# Mutating a nanobody against a HicA family toxin

The target is a type II toxin-antitoxin system HicA family toxin from Verrucomicrobiota.

Target sequence: MPKPKKPQDVLKILRDHDPRFEIFTKRGKGSERMIYHPNINGRSQCFPLTFHKGHDIGKGMLKAIIRRFDLPDHIFD

Starting nanobody, numbered sequentially along the chain: QVQLVESGGGSVQAGGSLRLSCAASGVTDSIFGMGWFRQAPGKQREFVAAILIILGRRYYADSVKGRFTITRDNAKNTMYLQMDSLKPEDTAVYYCNAFTYYGDGEAENYWGQGTQVTVSS

Every structure here is computed, and every change in binding reflects how a prediction model rates the interface, so nothing has been measured.

## Y101M

Y101M, in the nanobody's CDR3, leaves predicted binding about the same. The tyrosine lies against target residues K26, M34 and C46. Methionine keeps M34 and C46 and trades K26 for F24. A flexible, nonpolar chain seems to cover this largely hydrophobic patch about as well as a ring does. The starting design remains the template, the design that the next mutation is made on.

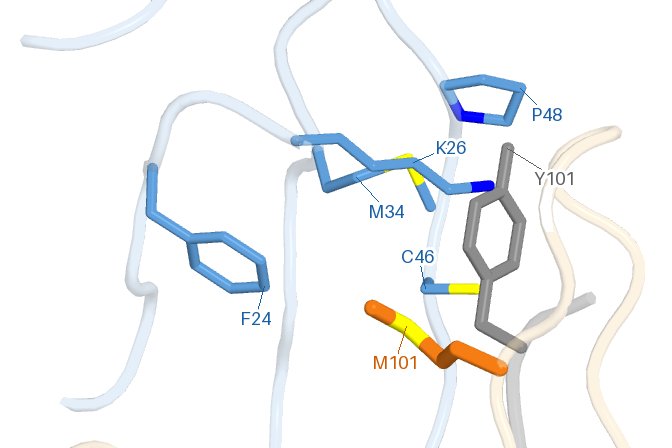
Y101M near target F24, K26, M34, C46 and P48, with the old side chain in gray, the new one in orange and target residues in blue. Dashes in these pictures mark polar contacts in a single prediction; a bond that most other predictions lack is treated as absent in the text.

## F99L

With F99L, also in CDR3, the nanobody is predicted to bind much more tightly. Leucine touches the same target residues as phenylalanine: Y36 and the strand segment S44, Q45 and C46.

The contacts shift elsewhere. The nanobody's F32 leaves target Y36 for C46, its L52 reaches target E22, and its I54 meets target F24, while its R57 and Y59 lose some packing against E22. One reading is that the smaller leucine fills the same site with less crowding, letting the surrounding loops settle differently. This variant becomes the template.

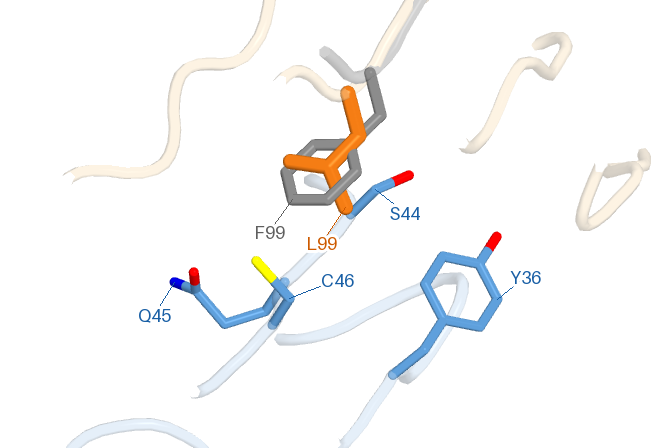
F99L beside target Y36, S44, Q45 and C46.

## F32V

The CDR1 mutation F32V scores above the template. Phenylalanine spans the target's F24, M34 and C46, whereas valine reaches only F24. Meanwhile, the nanobody's Y101 gains contact with C46.

The ring may have been competing with its CDR3 neighbor for space, and valine makes room while remaining hydrophobic. A side chain that touches less of the target can still suit the interface better. F32V joins F99L in the template.

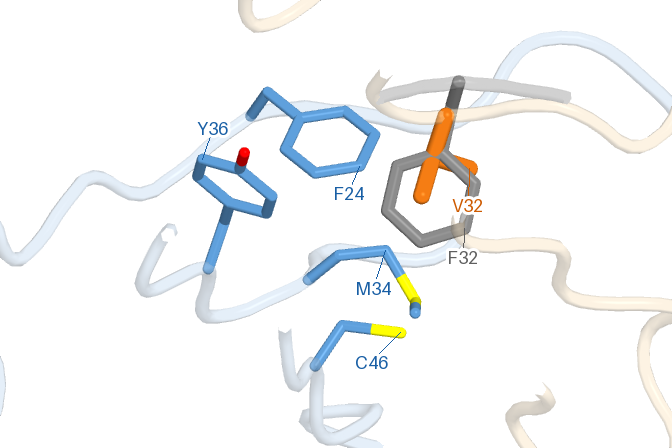
F32V with target F24, M34, Y36 and C46.

## G105Y

Predicted binding is essentially unchanged by G105Y in CDR3. Glycine only grazes the target's P48 and R68. Tyrosine rests against target F47 and P48, and its backbone forms a hydrogen bond to R68. The added contacts look attractive, and they do not explain why there is no gain. The template keeps glycine.

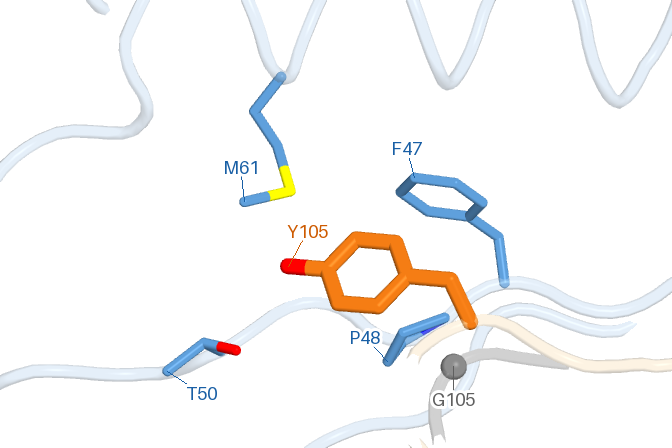
G105Y near target F47, P48, T50 and M61.

## G33S

G33S, in CDR1, is predicted to be harmless but no help. Where glycine hardly reaches the target's Y36, serine sits against it and forms a hydrogen bond. However, the nanobody's N109 loses its hydrogen bond to target S44, so the gain and the loss may cancel. The mutation is not kept.

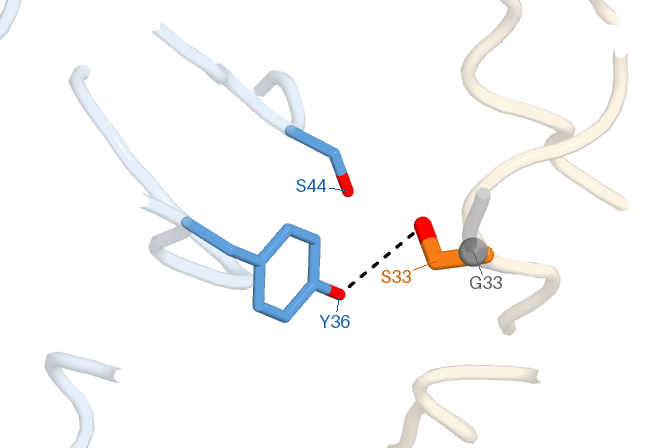
G33S with target Y36 and S44.

## L52Y+R57N

The CDR2 pair L52Y+R57N is far inferior by the score. The nanobody's L52 nestles among target E22, F24 and Y36. Tyrosine gives up F24, extends to P38 and forms a hydrogen bond with the backbone of R20. The nanobody's R57, though close to the like charge of target R15, makes a salt bridge with E22 and a hydrogen bond to the backbone of P19. Asparagine has only a hydrogen bond to E22.

Nearby, the nanobody's Y59 loses its hold on target Y36 and switches its hydrogen bond from the R20 backbone to E22. Added bulk at 52, lost charge at 57, or both could be responsible. Neither mutation is carried forward.

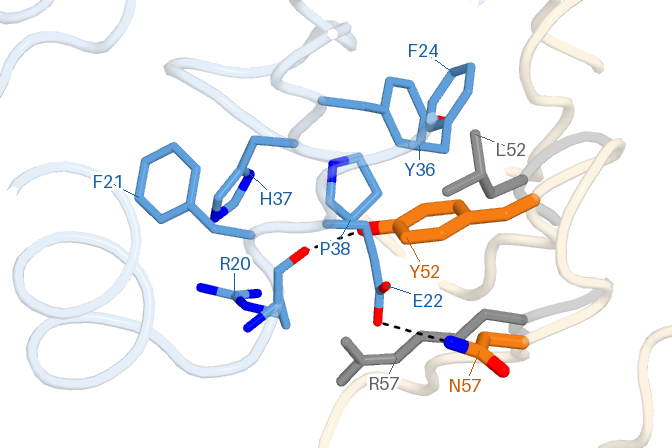
L52Y+R57N among target R20, F21, E22, F24, Y36, H37 and P38.

## Y59H+L99Q

Combining Y59H in CDR2 with L99Q in CDR3 reduces predicted binding. The nanobody's Y59 lies across target R20, Y36 and P38, with a hydrogen bond to the R20 backbone. The shorter histidine loses Y36 and bonds to E22 instead. At position 99, glutamine keeps all of leucine's neighbors and adds hydrogen bonds to target S44 and the backbone of Q45.

Burying an amide means stripping water from it, a cost that new hydrogen bonds do not always repay. That may be the trouble here, but the change at 59 could equally be, and the nanobody's R57 also loses its bond to target P19. The template stays as it is.

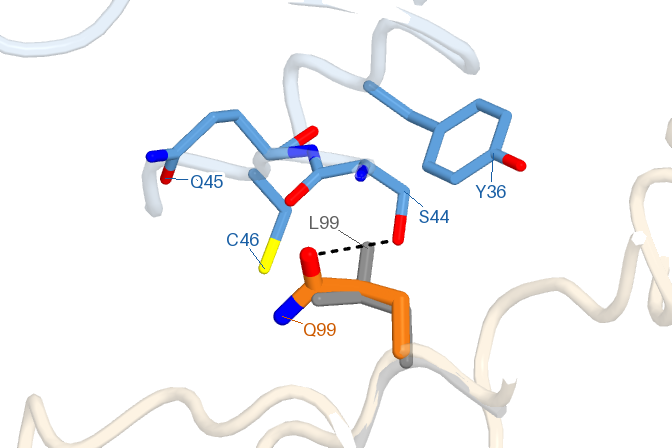
L99Q beside target Y36, S44, Q45 and C46.

## L52G

A nanobody carrying L52G is predicted to bind more weakly. Removing this CDR2 side chain gives up target F24 and leaves only faint contact with E22 and Y36. The effects spread: the nanobody's R57 loses its salt bridge to E22, and its Y59 again swaps the R20 backbone for E22.

Leucine probably both fills a hydrophobic space and helps position its neighbors. The tyrosine tried here earlier also lost F24, which is consistent with a need for a close fit. Leucine stays.

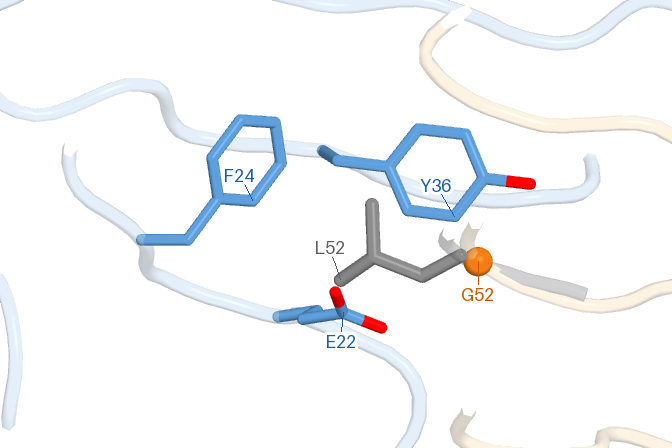
L52G with target E22, F24 and Y36.

## Y59N+L99N

Y59N+L99N scores far below the template. At the nanobody's position 59, asparagine still touches target R20 and P38 but loses Y36 and the backbone hydrogen bond. At 99, it bonds to the backbone of target S44 and stays near Q45, but no longer reaches Y36 or C46.

Both positions thus let go of the target's Y36, and a new contact from the nanobody's V32 apparently cannot compensate. Short polar side chains likely cover this surface poorly, though the two effects cannot be separated. Both mutations are dropped.

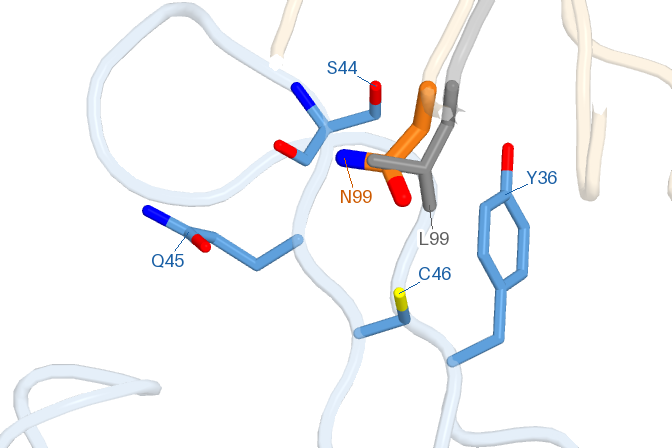
L99N beside target Y36, S44, Q45 and C46.

## L99Y

On its own, L99Y is predicted to be very harmful. Tyrosine retains the target's S44, Q45 and C46 and forms a hydrogen bond with the C46 backbone, but loses Y36. The nanobody's Y101 also parts from target C46, and its N109 loses the bond to S44.

Both aromatic residues tried at 99 fare much worse than leucine, which suggests that a ring is too large or too rigid for the site. The template keeps leucine.

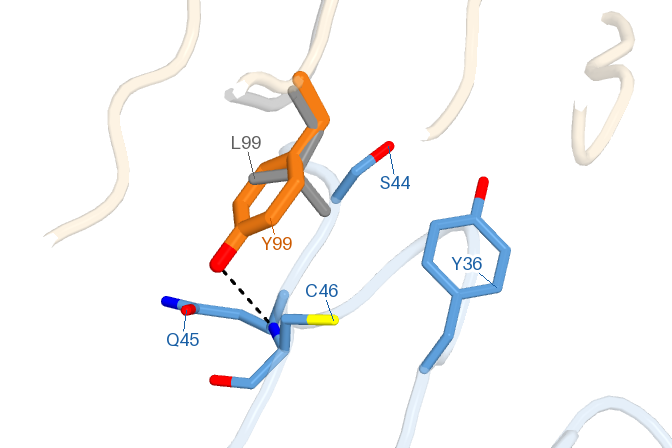
L99Y beside target Y36, S44, Q45 and C46.

## G105V

G105V scores level with the template. Glycine's glancing contacts with target P48 and R68 disappear, and valine finds no consistent partner. With glycine, tyrosine and valine all rated alike, this CDR3 position seems to matter little. Glycine is retained.

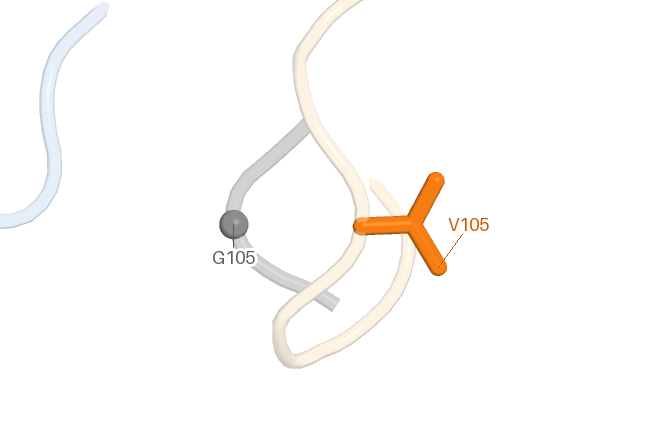
G105V, with the old nanobody laid onto the new pose and no target residue close enough to draw.

## L55E

The CDR2 mutation L55E makes no real difference to predicted binding. Leucine touches the target's E22 and F24, and glutamate keeps only F24. A negative charge so near E22 might be expected to hurt, but the carboxylate may be able to face the solvent while the carbons below it still meet the ring. The template is unchanged.

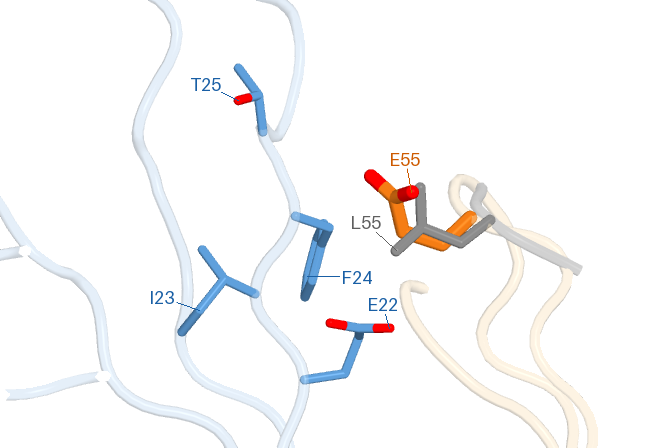
L55E along target E22, I23, F24 and T25.

## I54A+A107S

Together, I54A in CDR2 and A107S in CDR3 improve predicted binding. Alanine at 54 still touches target F24, as isoleucine does, with much less bulk. At 107, alanine skims target C46, and serine comes lightly against Q45 and R68 as well. The nanobody's Y101 loses contact with C46.

These small shifts do not clearly explain the gain. Less crowding at F24 or a more polar residue near Q45 and R68 could contribute, but neither mutation is tested alone. Both enter the template.

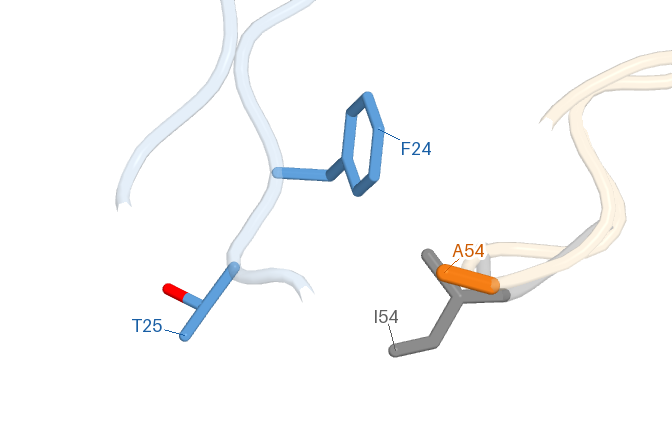
I54A next to target F24 and T25.

## S30V

S30V, in CDR1, is neutral by the score. Serine only brushes the target's K26, and valine has no lasting contact with the target. The position appears to lie at the rim, where a hydrophobic group has little to bury itself against. Serine remains.

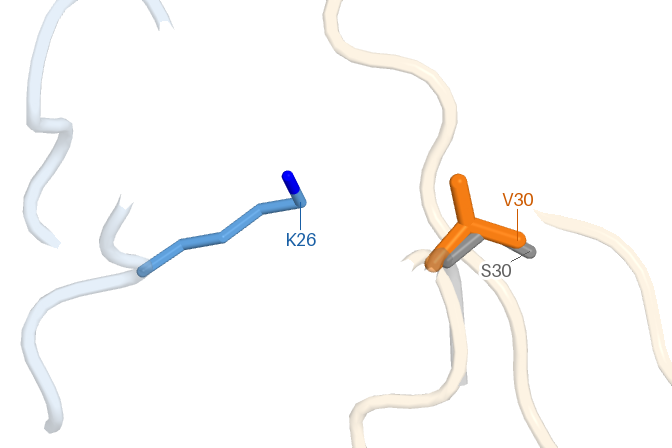
S30V near target K26.

## I51L

With I51L in CDR2, predicted binding holds steady. Both isomers make only marginal contact with target Y36, so moving the branch point probably changes little that the target meets. The nanobody's framework residue F37 picks up target N39, to no evident benefit. The mutation is left out.

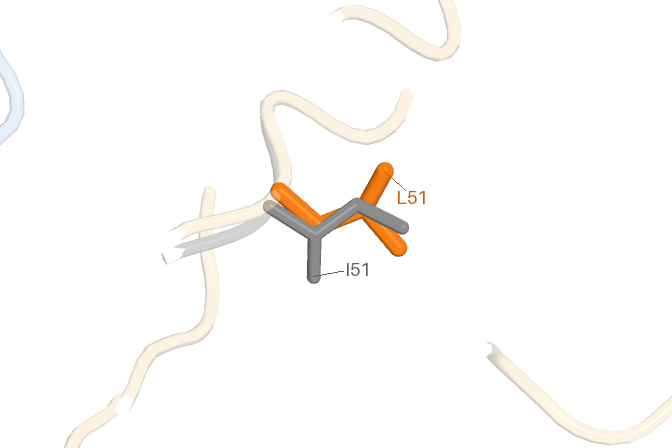
I51L, with no target residue close enough to draw.

## S107I

The CDR3 variant S107I is predicted to bind about as tightly as the template. Isoleucine exchanges serine's light contacts with target Q45, C46 and R68 for firmer contact with C46 alone. That a larger, nonpolar residue does equally well suggests serine's hydroxyl is not essential. The template keeps S107.

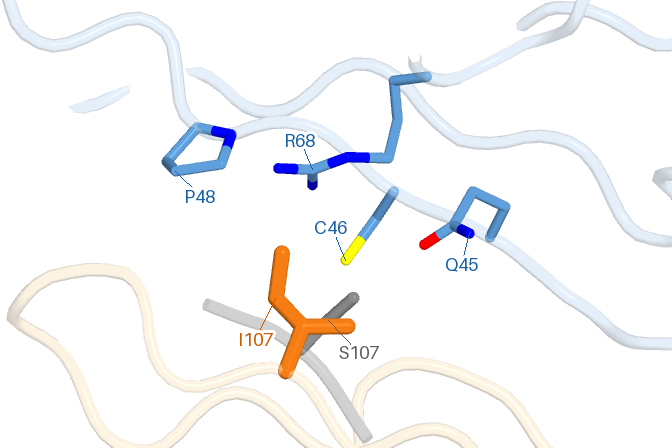
S107I near target Q45, C46, P48 and R68.

## R57K

Predicted binding barely moves with R57K in CDR2. Lysine preserves the salt bridge to target E22 but loses arginine's hydrogen bond to the P19 backbone. That bond therefore seems dispensable, and either positive side chain can partner E22. Arginine stays.

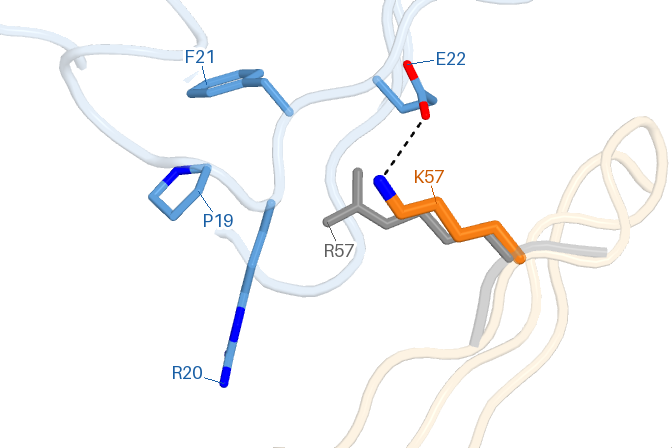
R57K with target P19, R20, F21 and E22.

## The resulting design

The best design is F32V+I54A+F99L+A107S. It is predicted to bind much more tightly than the starting nanobody, and its interface is modelled with confidence.

Final sequence: QVQLVESGGGSVQAGGSLRLSCAASGVTDSIVGMGWFRQAPGKQREFVAAILIALGRRYYADSVKGRFTITRDNAKNTMYLQMDSLKPEDTAVYYCNALTYYGDGESENYWGQGTQVTVSS

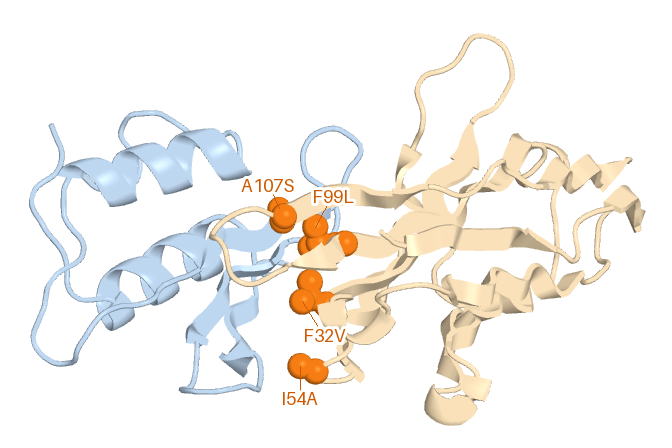
The whole final complex, with the target in pale blue, the nanobody in pale orange and the side chains that differ from the start as orange spheres.

## What this target wants

The predictions favor modestly sized hydrophobic side chains against the target's strands. The clearest case is nanobody position 99, facing target Y36 and S44 through C46, where leucine far outscores phenylalanine and tyrosine. Around target F24, they favor valine over phenylalanine at 32 and leucine over glycine at 52, while alanine suffices at 54.

Beside this patch, the best design pairs a positive charge at 57 with target E22, and arginine and lysine score alike. Its Y59 spans target R20, Y36 and P38, although 59 is only ever changed together with 99. The nanobody's Y101 covers target M34 and bonds to E32. Its N97 and N109 bond to target S44, and its framework residues F37, R45, F47 and W111 meet the target loop from P38 to R43, but none of these six is tested by mutation.

The predictions argue against rings at 99, emptying position 52, and the paired changes that put polar residues at 59 and 99 or combine bulk at 52 with lost charge at 57. Single substitutions at 30, 33, 51, 55, 101, 105 and 107 make little difference. Throughout, the model appears to reward a good fit more than extra contacts or hydrogen bonds.